# Fitting a minibinder to an aminotransferase

A methionine lay exposed on a strand of the target, offering its flexible, greasy side chain in a patch shared with two cysteines, two tyrosines and another methionine. The target was adenosylmethionine-8-amino-7-oxononanoate aminotransferase from Bacillota, possibly just one domain of it, and the binder was a 92-residue miniprotein.

Target sequence: MANHKVFDAFYSDDDRLALMHGPTFMGNPLACAVALKGIEIFEREDYMSKIRHIEQVSRGEMEAFTDPRIKEVRIMGGCVCVEVHDSRDLEGFQQFAYERGVFSRPFLNYMYSMVPYVISDEELIKIFDVMKEWFREK

Starting binder: GVDPIYLILGEFLREQLENSGMSPEEAFEAIRYFLPPGAEVVERKVEELSPDTLRLDLYYRLPNDPNRLRQLIYVFRRDGNRIEVDVEEHHH

Computed backbone of the complex, before any changes:
């Protein structure tokens, strides 16, 4: 008999309501819920072309972005990761982004976005504009 | 070492586990979306190591390196109200 107690926290009725309330511009529960709906179609060409398109837009906006505080920009699928040399250069970014309609919480030396495959180009560029604006104001 | 993308994904998964919930199937889909484009998932495994510890294995190959089977491992451990996550990458 399978025992999944660690994952039982994933199946509360409250957690389903949270998934419906959290979808704006970052890796979030909505992205995971949409991914589950897409399991049957994950292997379809149009599904993969959406991920390739998101990566292409991300590279066009972020791949060449530089600043003395940035060590490296990594881009893979729906994820963009800006690694800084000193995590103190990311202090305040979460609030700065939130005030501009973007949810992004730094982790260690990483400022990042994880986006759902259904994101629009306009929403995607807004996230990247906010990430770049952080370095311009500092 | 582990690619920072997979550390960041681990933090996302840990946070979802603590705050909102996530099935093993949802966790695998999140992992799959952030593999390099063209990655071919070969096998997914769920293993309960203890009542408080769950292990997810994802085996995959890349089209530009088809002879190397890659393995991504996430281990989630419940410690009170918190979830801890560890991630490992292996090649075979």
């Amino acid at each position: 008999m399978a025992n999944h107690k660690v994952f039982d926290a994933f199946y509360s009725d409250d957690d389903r309501l949270a998934l419906m309330h959290g979808p704006t511009f970052m890796g979030n529960p909505l992205a995971c819920a949409v991914a589950l709906k897409g399991i049957e179609i994950f292997e379809r060409e149009d599904y993969m072309s959406k991920i390739r398109h998101i990566e292409q837009v991300s590279r066009g906006e972020m791949e060449a972005f530089t600043d003395p505080r940035i060590k490296e920009v990594r881009i893979m699928g729906g994820c963009v990761c800006v690694e800084v040399h000193d995590s103190r250069d990311l202090e305040g970014f979460q609030q700065f982004a939130y005030e501009r309609g973007v949810f992004s919480r730094p982790f260690l030396n990483y400022m990042y976005s994880m986006v759902p495959y259904v994101i629009s180009d306009e929403e995607l560029i807004k996230i990247f504009d906010v990430m770049k604006e952080w370095f311009r104001e500092k | 070492g582990v690619d920072p993308i997979y550390l960041i994904l681990g933090e996302f998964l840990r946070e979802q586990l603590e705050n909102s919930g996530m099935s093993p199937e949802e966790a695998f889909e999140a992992i799959r979306y952030f593999l390099p484009p063209g990655a071919e998932v070969v096998e997914r495994k769920v293993e309960e190591l203890s009542p408080d510890t769950l292990r997810l294995d994802l085996y995959y190959r890349l089209p530009n390196d088809p002879n190397r089977l890659r393995q991504l491992i996430y281990v989630f451990r419940r410690d009170g109200n918190r979830i801890e996550v560890d991630v490992e990458e292996h090649h075979h």

All structures and effects here were computed rather than measured, with each outcome reflecting how a predicted interface was rated.

At the start, the binder's first helix laid Ile5, Ile8, Leu9 and Phe12 across the patch around the target's Met114, and Phe34 joined them from the second helix. Each design mutated the best binder so far, called the reference.

Design 1. Changing glutamate 11 to lysine and phenylalanine 34 to glutamate made the modelled interface deteriorate. Glu11 had rested on the target's Phe107, and Phe34 on its Cys79 and Met114, but the variant could not be placed reliably. Burying a charge at position 34 was a plausible cost, although the two effects could not be separated.

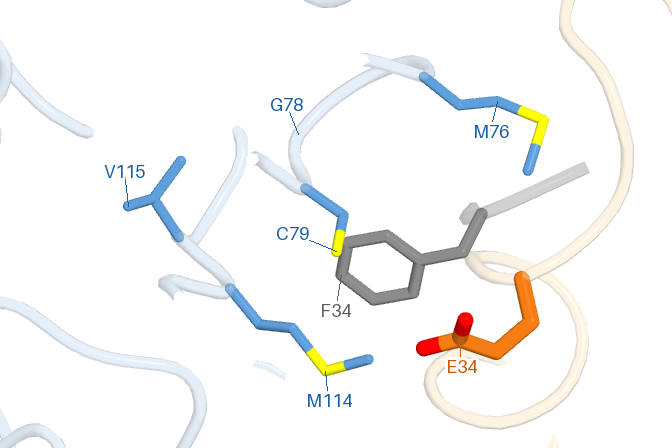
Phenylalanine 34 to glutamate, overlaid on the earlier pose, with the old side chain gray, the new one orange and target residues, including Cys79 and Met114, blue. Throughout, dashed lines are the polar contacts of just the one model drawn; a bond that most other predictions lack is treated as absent in the text.

Design 2. With proline 4 to methionine, the binder ranked lower. Early in the first helix, Pro4 had sat against the target's Arg74 and Tyr110. No dependable pose emerged with methionine, suggesting that a compact, rigid ring suited this spot better than a long chain.

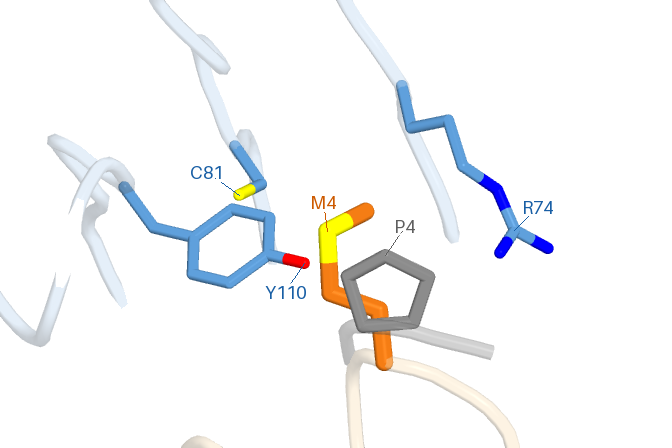
Proline 4 to methionine, beside the target's Arg74, Cys81 and Tyr110.

Design 3. Phenylalanine 34 to aspartate was predicted to weaken binding. The ring that had covered the target's Cys79 and Met114 was gone, and the binder's position became uncertain. Those sulfur-bearing side chains probably offered a carboxylate little in return for shedding its water.

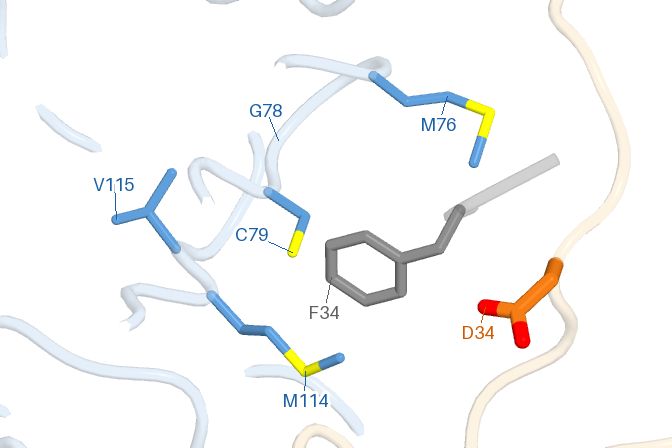
Phenylalanine 34 to aspartate, overlaid on the earlier pose near the target's Cys79 and Met114.

Design 4. Predicted affinity increased greatly with phenylalanine 12 to leucine and leucine 56 to isoleucine. The binder shifted: where Phe12 had touched the target's Met114, Leu12 met its Pro29 and Leu30, and the binder's Leu13, Gln16 and Met22 also gathered around Leu30. Position 56, in the second strand, made no lasting contact in either form, so Leu12 was the likelier but unproven cause. This became the reference.

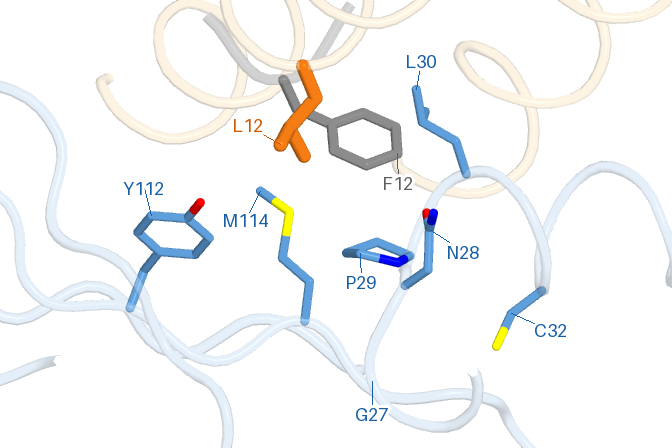
Phenylalanine 12 to leucine, with the target's Pro29, Leu30 and Met114.

Design 5. After tyrosine 33 to aspartate, the modelled interaction got weaker. From the second helix, Tyr33 had lain against the target's Ala33, Leu36 and Tyr47 and hydrogen-bonded to the backbone of its Val115 and Tyr117. Aspartate, apparently too short for either job, only grazed Ala33 and Tyr47 as the binder moved.

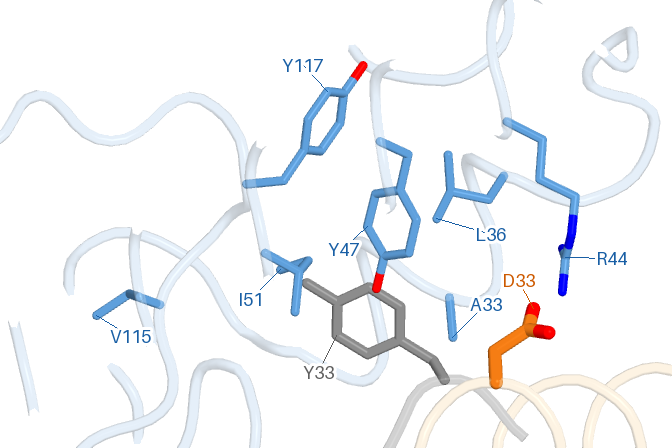
Tyrosine 33 to aspartate, among the target's Ala33, Leu36, Tyr47 and Tyr117.

Design 6. Isoleucine 83 to glutamate ranked lower. This fourth-strand position lost its faint touch on the target's Val6. In the altered pose, the binder's Ile8 reached the target's Phe107 and its Glu29 formed a salt bridge with the target's Lys37, so the contacts did not readily explain the decline.

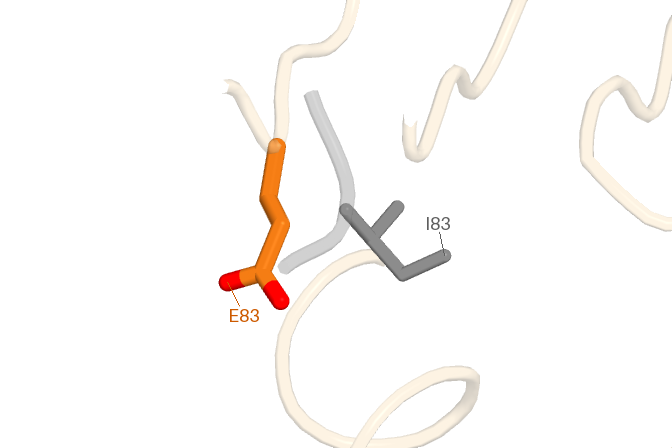
Isoleucine 83 to glutamate, with the old binder superimposed on the new pose.

Design 7. Mutating tyrosine 33 to asparagine decreased predicted affinity. Asparagine still touched the target's Ala33 and Tyr47, with hydrogen bonds to both and to Arg44, but lacked tyrosine's links to Leu36, Val115 and Tyr117. The binder's Arg32 gained the target's Arg44, while its Pro37 left the target's Ile51. New polar contacts seemed a poor substitute for the ring's reach.

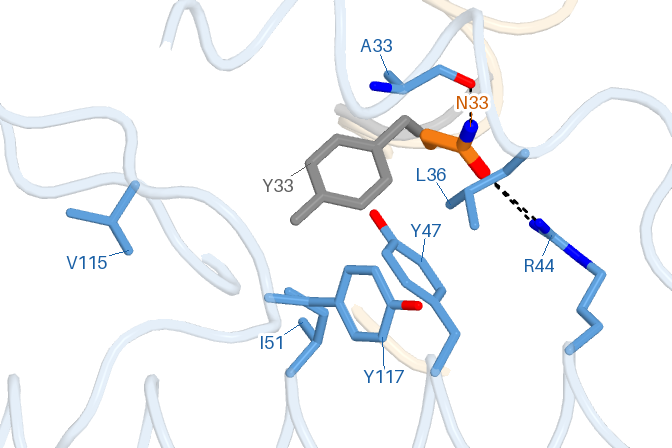
Tyrosine 33 to asparagine, with the target's Ala33, Arg44 and Tyr47.

Design 8. Glutamate 11 to proline, paired with glycine 21 to alanine, made the modelled interface deteriorate sharply. Glu11 had leaned on the target's Phe107 and the loop residue Gly21 had brushed its Phe10; now no credible pose remained. Proline could have disrupted the first helix, or alanine could have strained the loop.

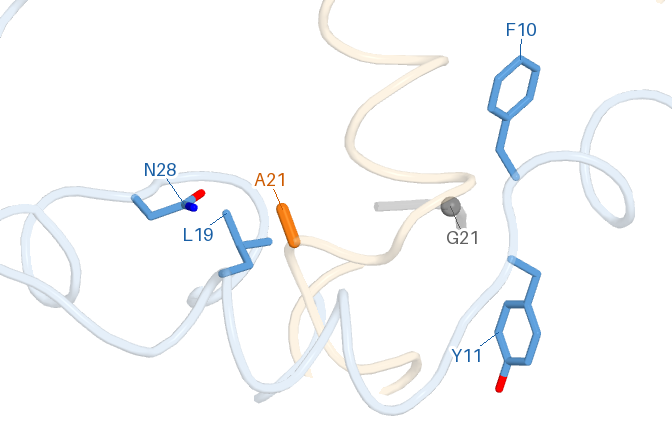
Glycine 21 to alanine, overlaid on the earlier pose near the target's Phe10 and Tyr11.

Design 9. The combination of isoleucine 8 to leucine and tyrosine 33 to methionine ranked far lower. Ile8 had nestled among the target's Cys81, Tyr110, Tyr112 and Met114, while Tyr33 had supplied both packing and hydrogen bonds. Although both replacements were hydrophobic, the binder had no reliable placement, and neither could be blamed alone.

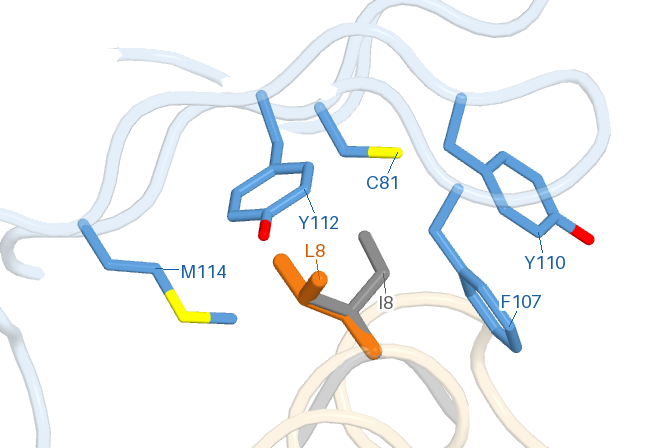
Isoleucine 8 to leucine, overlaid on the earlier pose among the target's Cys81, Tyr110, Tyr112 and Met114.

Design 10. Isoleucine 8 to valine and serine 20 to glycine left predicted affinity essentially unchanged. Valine kept the target's Tyr110, Tyr112 and Met114 but not Cys81, and position 20 stopped skimming its Phe10. The binder's Phe34 lost the target's Cys79, perhaps offset by extra packing from the binder's Leu12 and Tyr33. Neither mutation was kept.

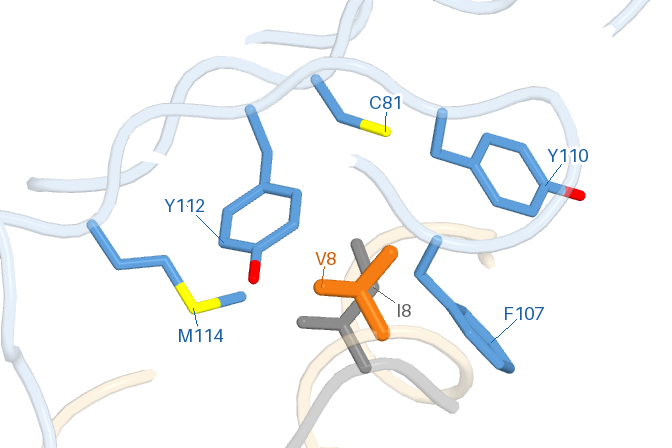
Isoleucine 8 to valine, with the target's Cys81, Tyr110 and Tyr112.

Design 11. The modelled interaction got stronger with phenylalanine 34 to tryptophan. The larger ring retained the target's Pro29, Cys79 and Met114 and added Gly78 and Val115. Filling this mostly nonpolar hollow apparently outweighed the lost contact between the binder's Ile8 and the target's Met114. Trp34 was carried forward.

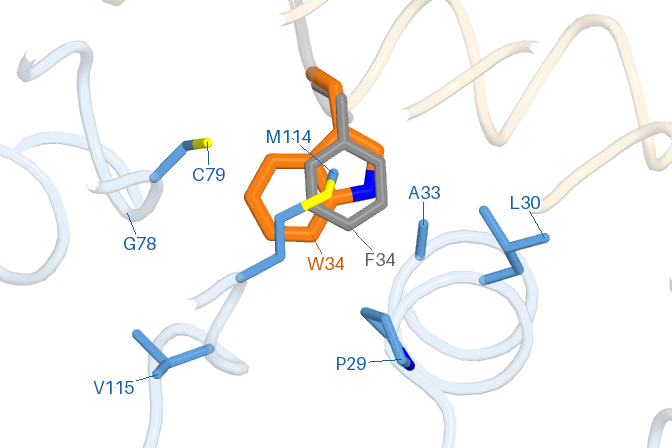
Phenylalanine 34 to tryptophan, against the target's Pro29, Gly78, Cys79, Met114 and Val115.

Design 12. Glutamate 29 to valine with proline 37 to tryptophan was predicted to weaken binding greatly. Position 29 traded packing on the target's Lys37 for glancing contacts. In the loop, Pro37 had fitted against the target's Ile51 and Gly77, whereas tryptophan reached Met48, Ile51 and Arg52 and hydrogen-bonded to the Met48 backbone. Losing the loop's rigidity may have mattered, but the contacts gave no clear answer.

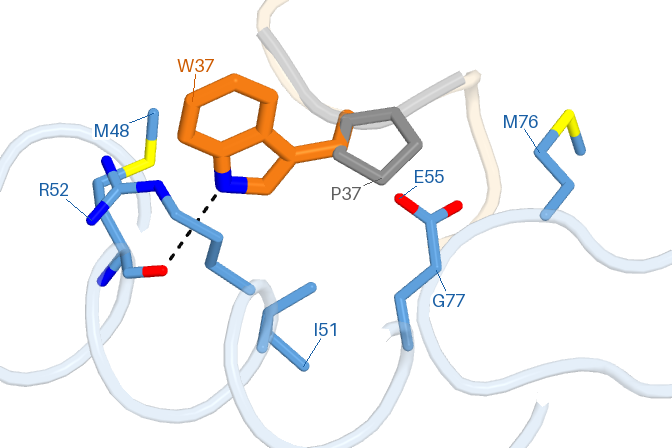
Proline 37 to tryptophan, near the target's Met48, Ile51, Arg52 and Gly77.

Design 13. Changing tyrosine 6 to glutamate decreased predicted affinity steeply. Tyr6, on the first helix, had covered the target's Met76, while glutamate found no stable partner. Aromatic rings pair well with methionine, and a new contact between the binder's Leu12 and the target's Tyr112 evidently did not compensate.

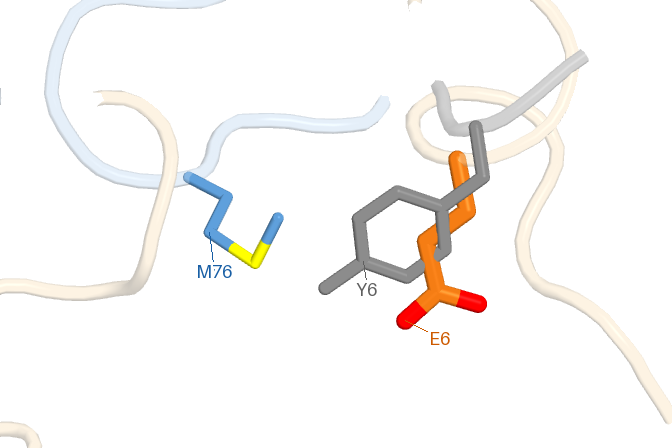
Tyrosine 6 to glutamate, beside the target's Met76.

Design 14. Isoleucine 8 to leucine, this time alone, caused a large deterioration of the modelled interface. Packing against the target's Cys81, Tyr110 and Tyr112 gave way to an uncertain pose. Since valine had been tolerated in design 10, the site seemed to prefer branching next to the backbone, which leucine lacks.

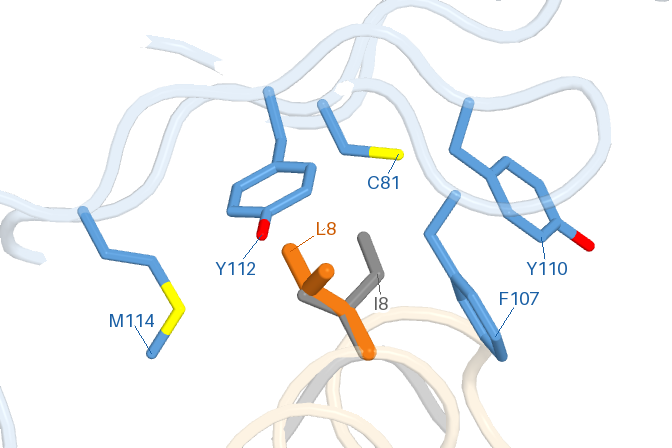
Isoleucine 8 to leucine, overlaid on the earlier pose beside the target's Cys81, Tyr110 and Tyr112.

Design 15. With aspartate 3 to asparagine and glutamate 29 to asparagine, the modelled interface improved. Position 3, just before the first helix, gave up a salt bridge to the target's Arg74 and merely brushed Arg74 and Met76. Position 29 left the target's Lys37 for light touches on Ala33 and Leu36. Two negative charges disappeared, but the contacts did not account for the gain. Both mutations entered the reference.

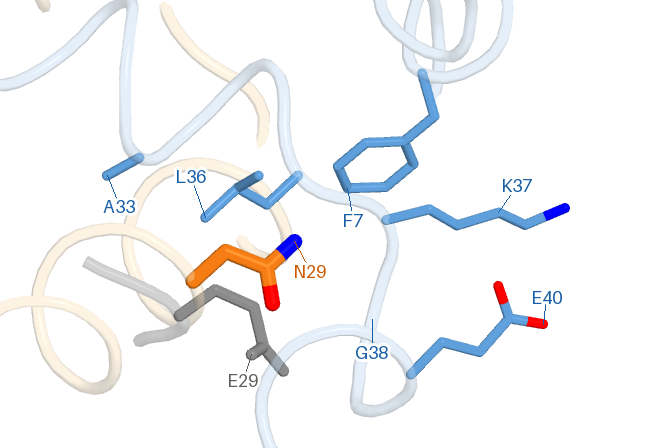
Glutamate 29 to asparagine, near the target's Ala33, Leu36 and Lys37.

Design 16. Isoleucine 5 to leucine ranked lower. Leucine preserved the first helix's contacts with the target's Met76 and Cys79 and even added Cys81. The contacts left this unexplained, though touching more residues need not mean a better fit.

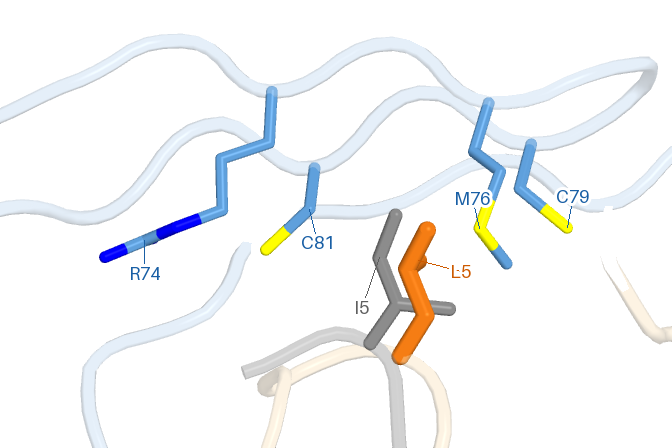
Isoleucine 5 to leucine, with the target's Met76, Cys79 and Cys81.

Design 17. Proline 4 to glutamate made the modelled interaction much weaker. Proline had rested on the target's Arg74 and Tyr110, and although glutamate can pair with arginine, no trustworthy pose resulted. Together with design 2, this pointed to a need for proline's shape or stiffness.

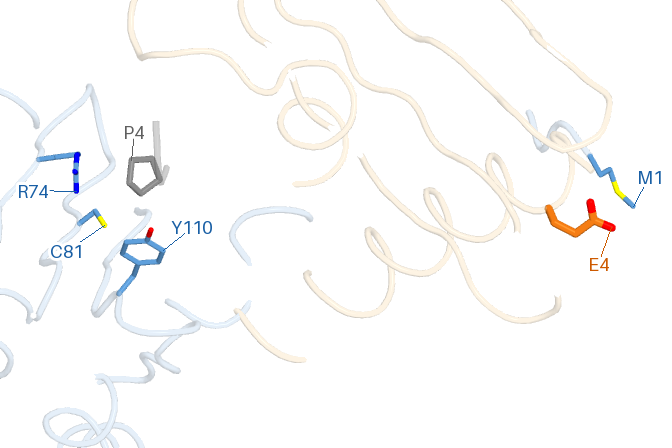
Proline 4 to glutamate, overlaid on the earlier pose by the target's Arg74 and Tyr110.

Design 18. Predicted affinity decreased with leucine 12 to phenylalanine and glutamate 15 to arginine. In a shifted pose, Phe12 kept the target's Pro29 and Leu30 and added Asn28 and Tyr112, while the binder's Glu26 lost the target's Val34. Arg15 put a positive charge beside the target's Arg105, where Glu15 had made a salt bridge. Repulsion was a reasonable suspect, though it was not tested alone.

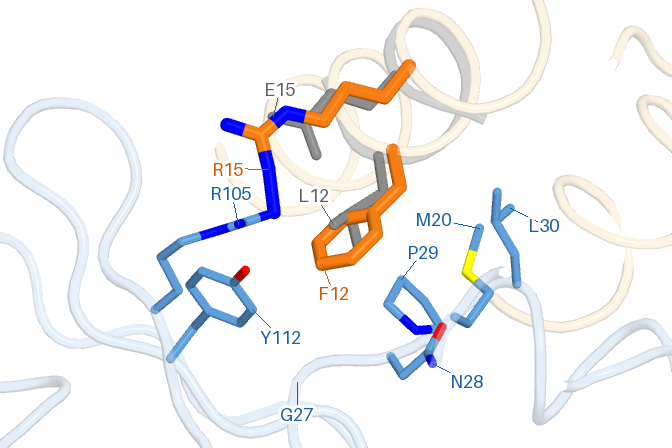
Leucine 12 to phenylalanine and glutamate 15 to arginine, with the target's Pro29, Leu30, Arg105 and Tyr112.

Design 19. Asparagine 3 to glutamine together with proline 24 to phenylalanine ranked far lower. Asn3 had only grazed the target's Arg74 and Met76, and Pro24 had no persistent contact, yet the variant could not be positioned with confidence. The contacts offered little explanation; Pro24 may have helped shape the start of the second helix.

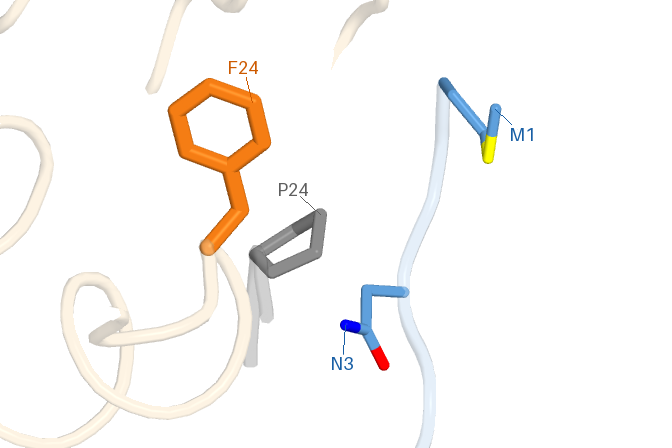
Proline 24 to phenylalanine, overlaid on the earlier pose near the target's Met1 and Asn3.

The best binder overall was design 15, which ranked far higher than the start and had a confidently predicted interface. It carried Leu12 and Ile56 from design 4, Trp34 from design 11, and its own Asn3 and Asn29.

Final binder: GVNPIYLILGELLREQLENSGMSPEEAFNAIRYWLPPGAEVVERKVEELSPDTLRIDLYYRLPNDPNRLRQLIYVFRRDGNRIEVDVEEHHH

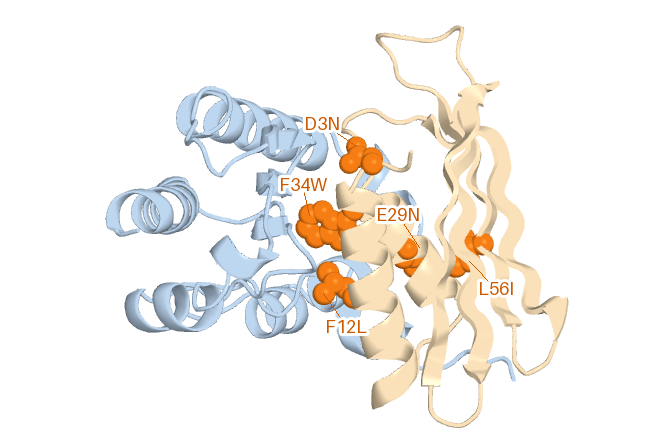
The final complex, with the target pale blue, the binder pale orange and side chains that differ from the start as orange spheres.

For this target, the predictions favored closely fitted, mostly hydrophobic side chains on two helices. On the first, that meant a rigid Pro4 against the target's Arg74 and Tyr110, an aromatic Tyr6 on its Met76, and beta-branched residues at positions 5 and 8 over its strands. Leu12 near the target's Pro29 and Leu30, an acidic residue 15 facing its Arg105, and neutral asparagines at binder positions 3 and 29 were also favored, although only paired mutations supported these choices.

On the second helix, the predictions favored two large aromatics: Tyr33, reaching from the target's Ala33 and Tyr47 to the backbone of its Tyr117, and Trp34, filling the space between its Pro29, Cys79 and Met114. They argued against acids at binder positions 6, 33 and 34, against replacing Pro4, and against treating leucine as interchangeable with isoleucine at positions 5 and 8.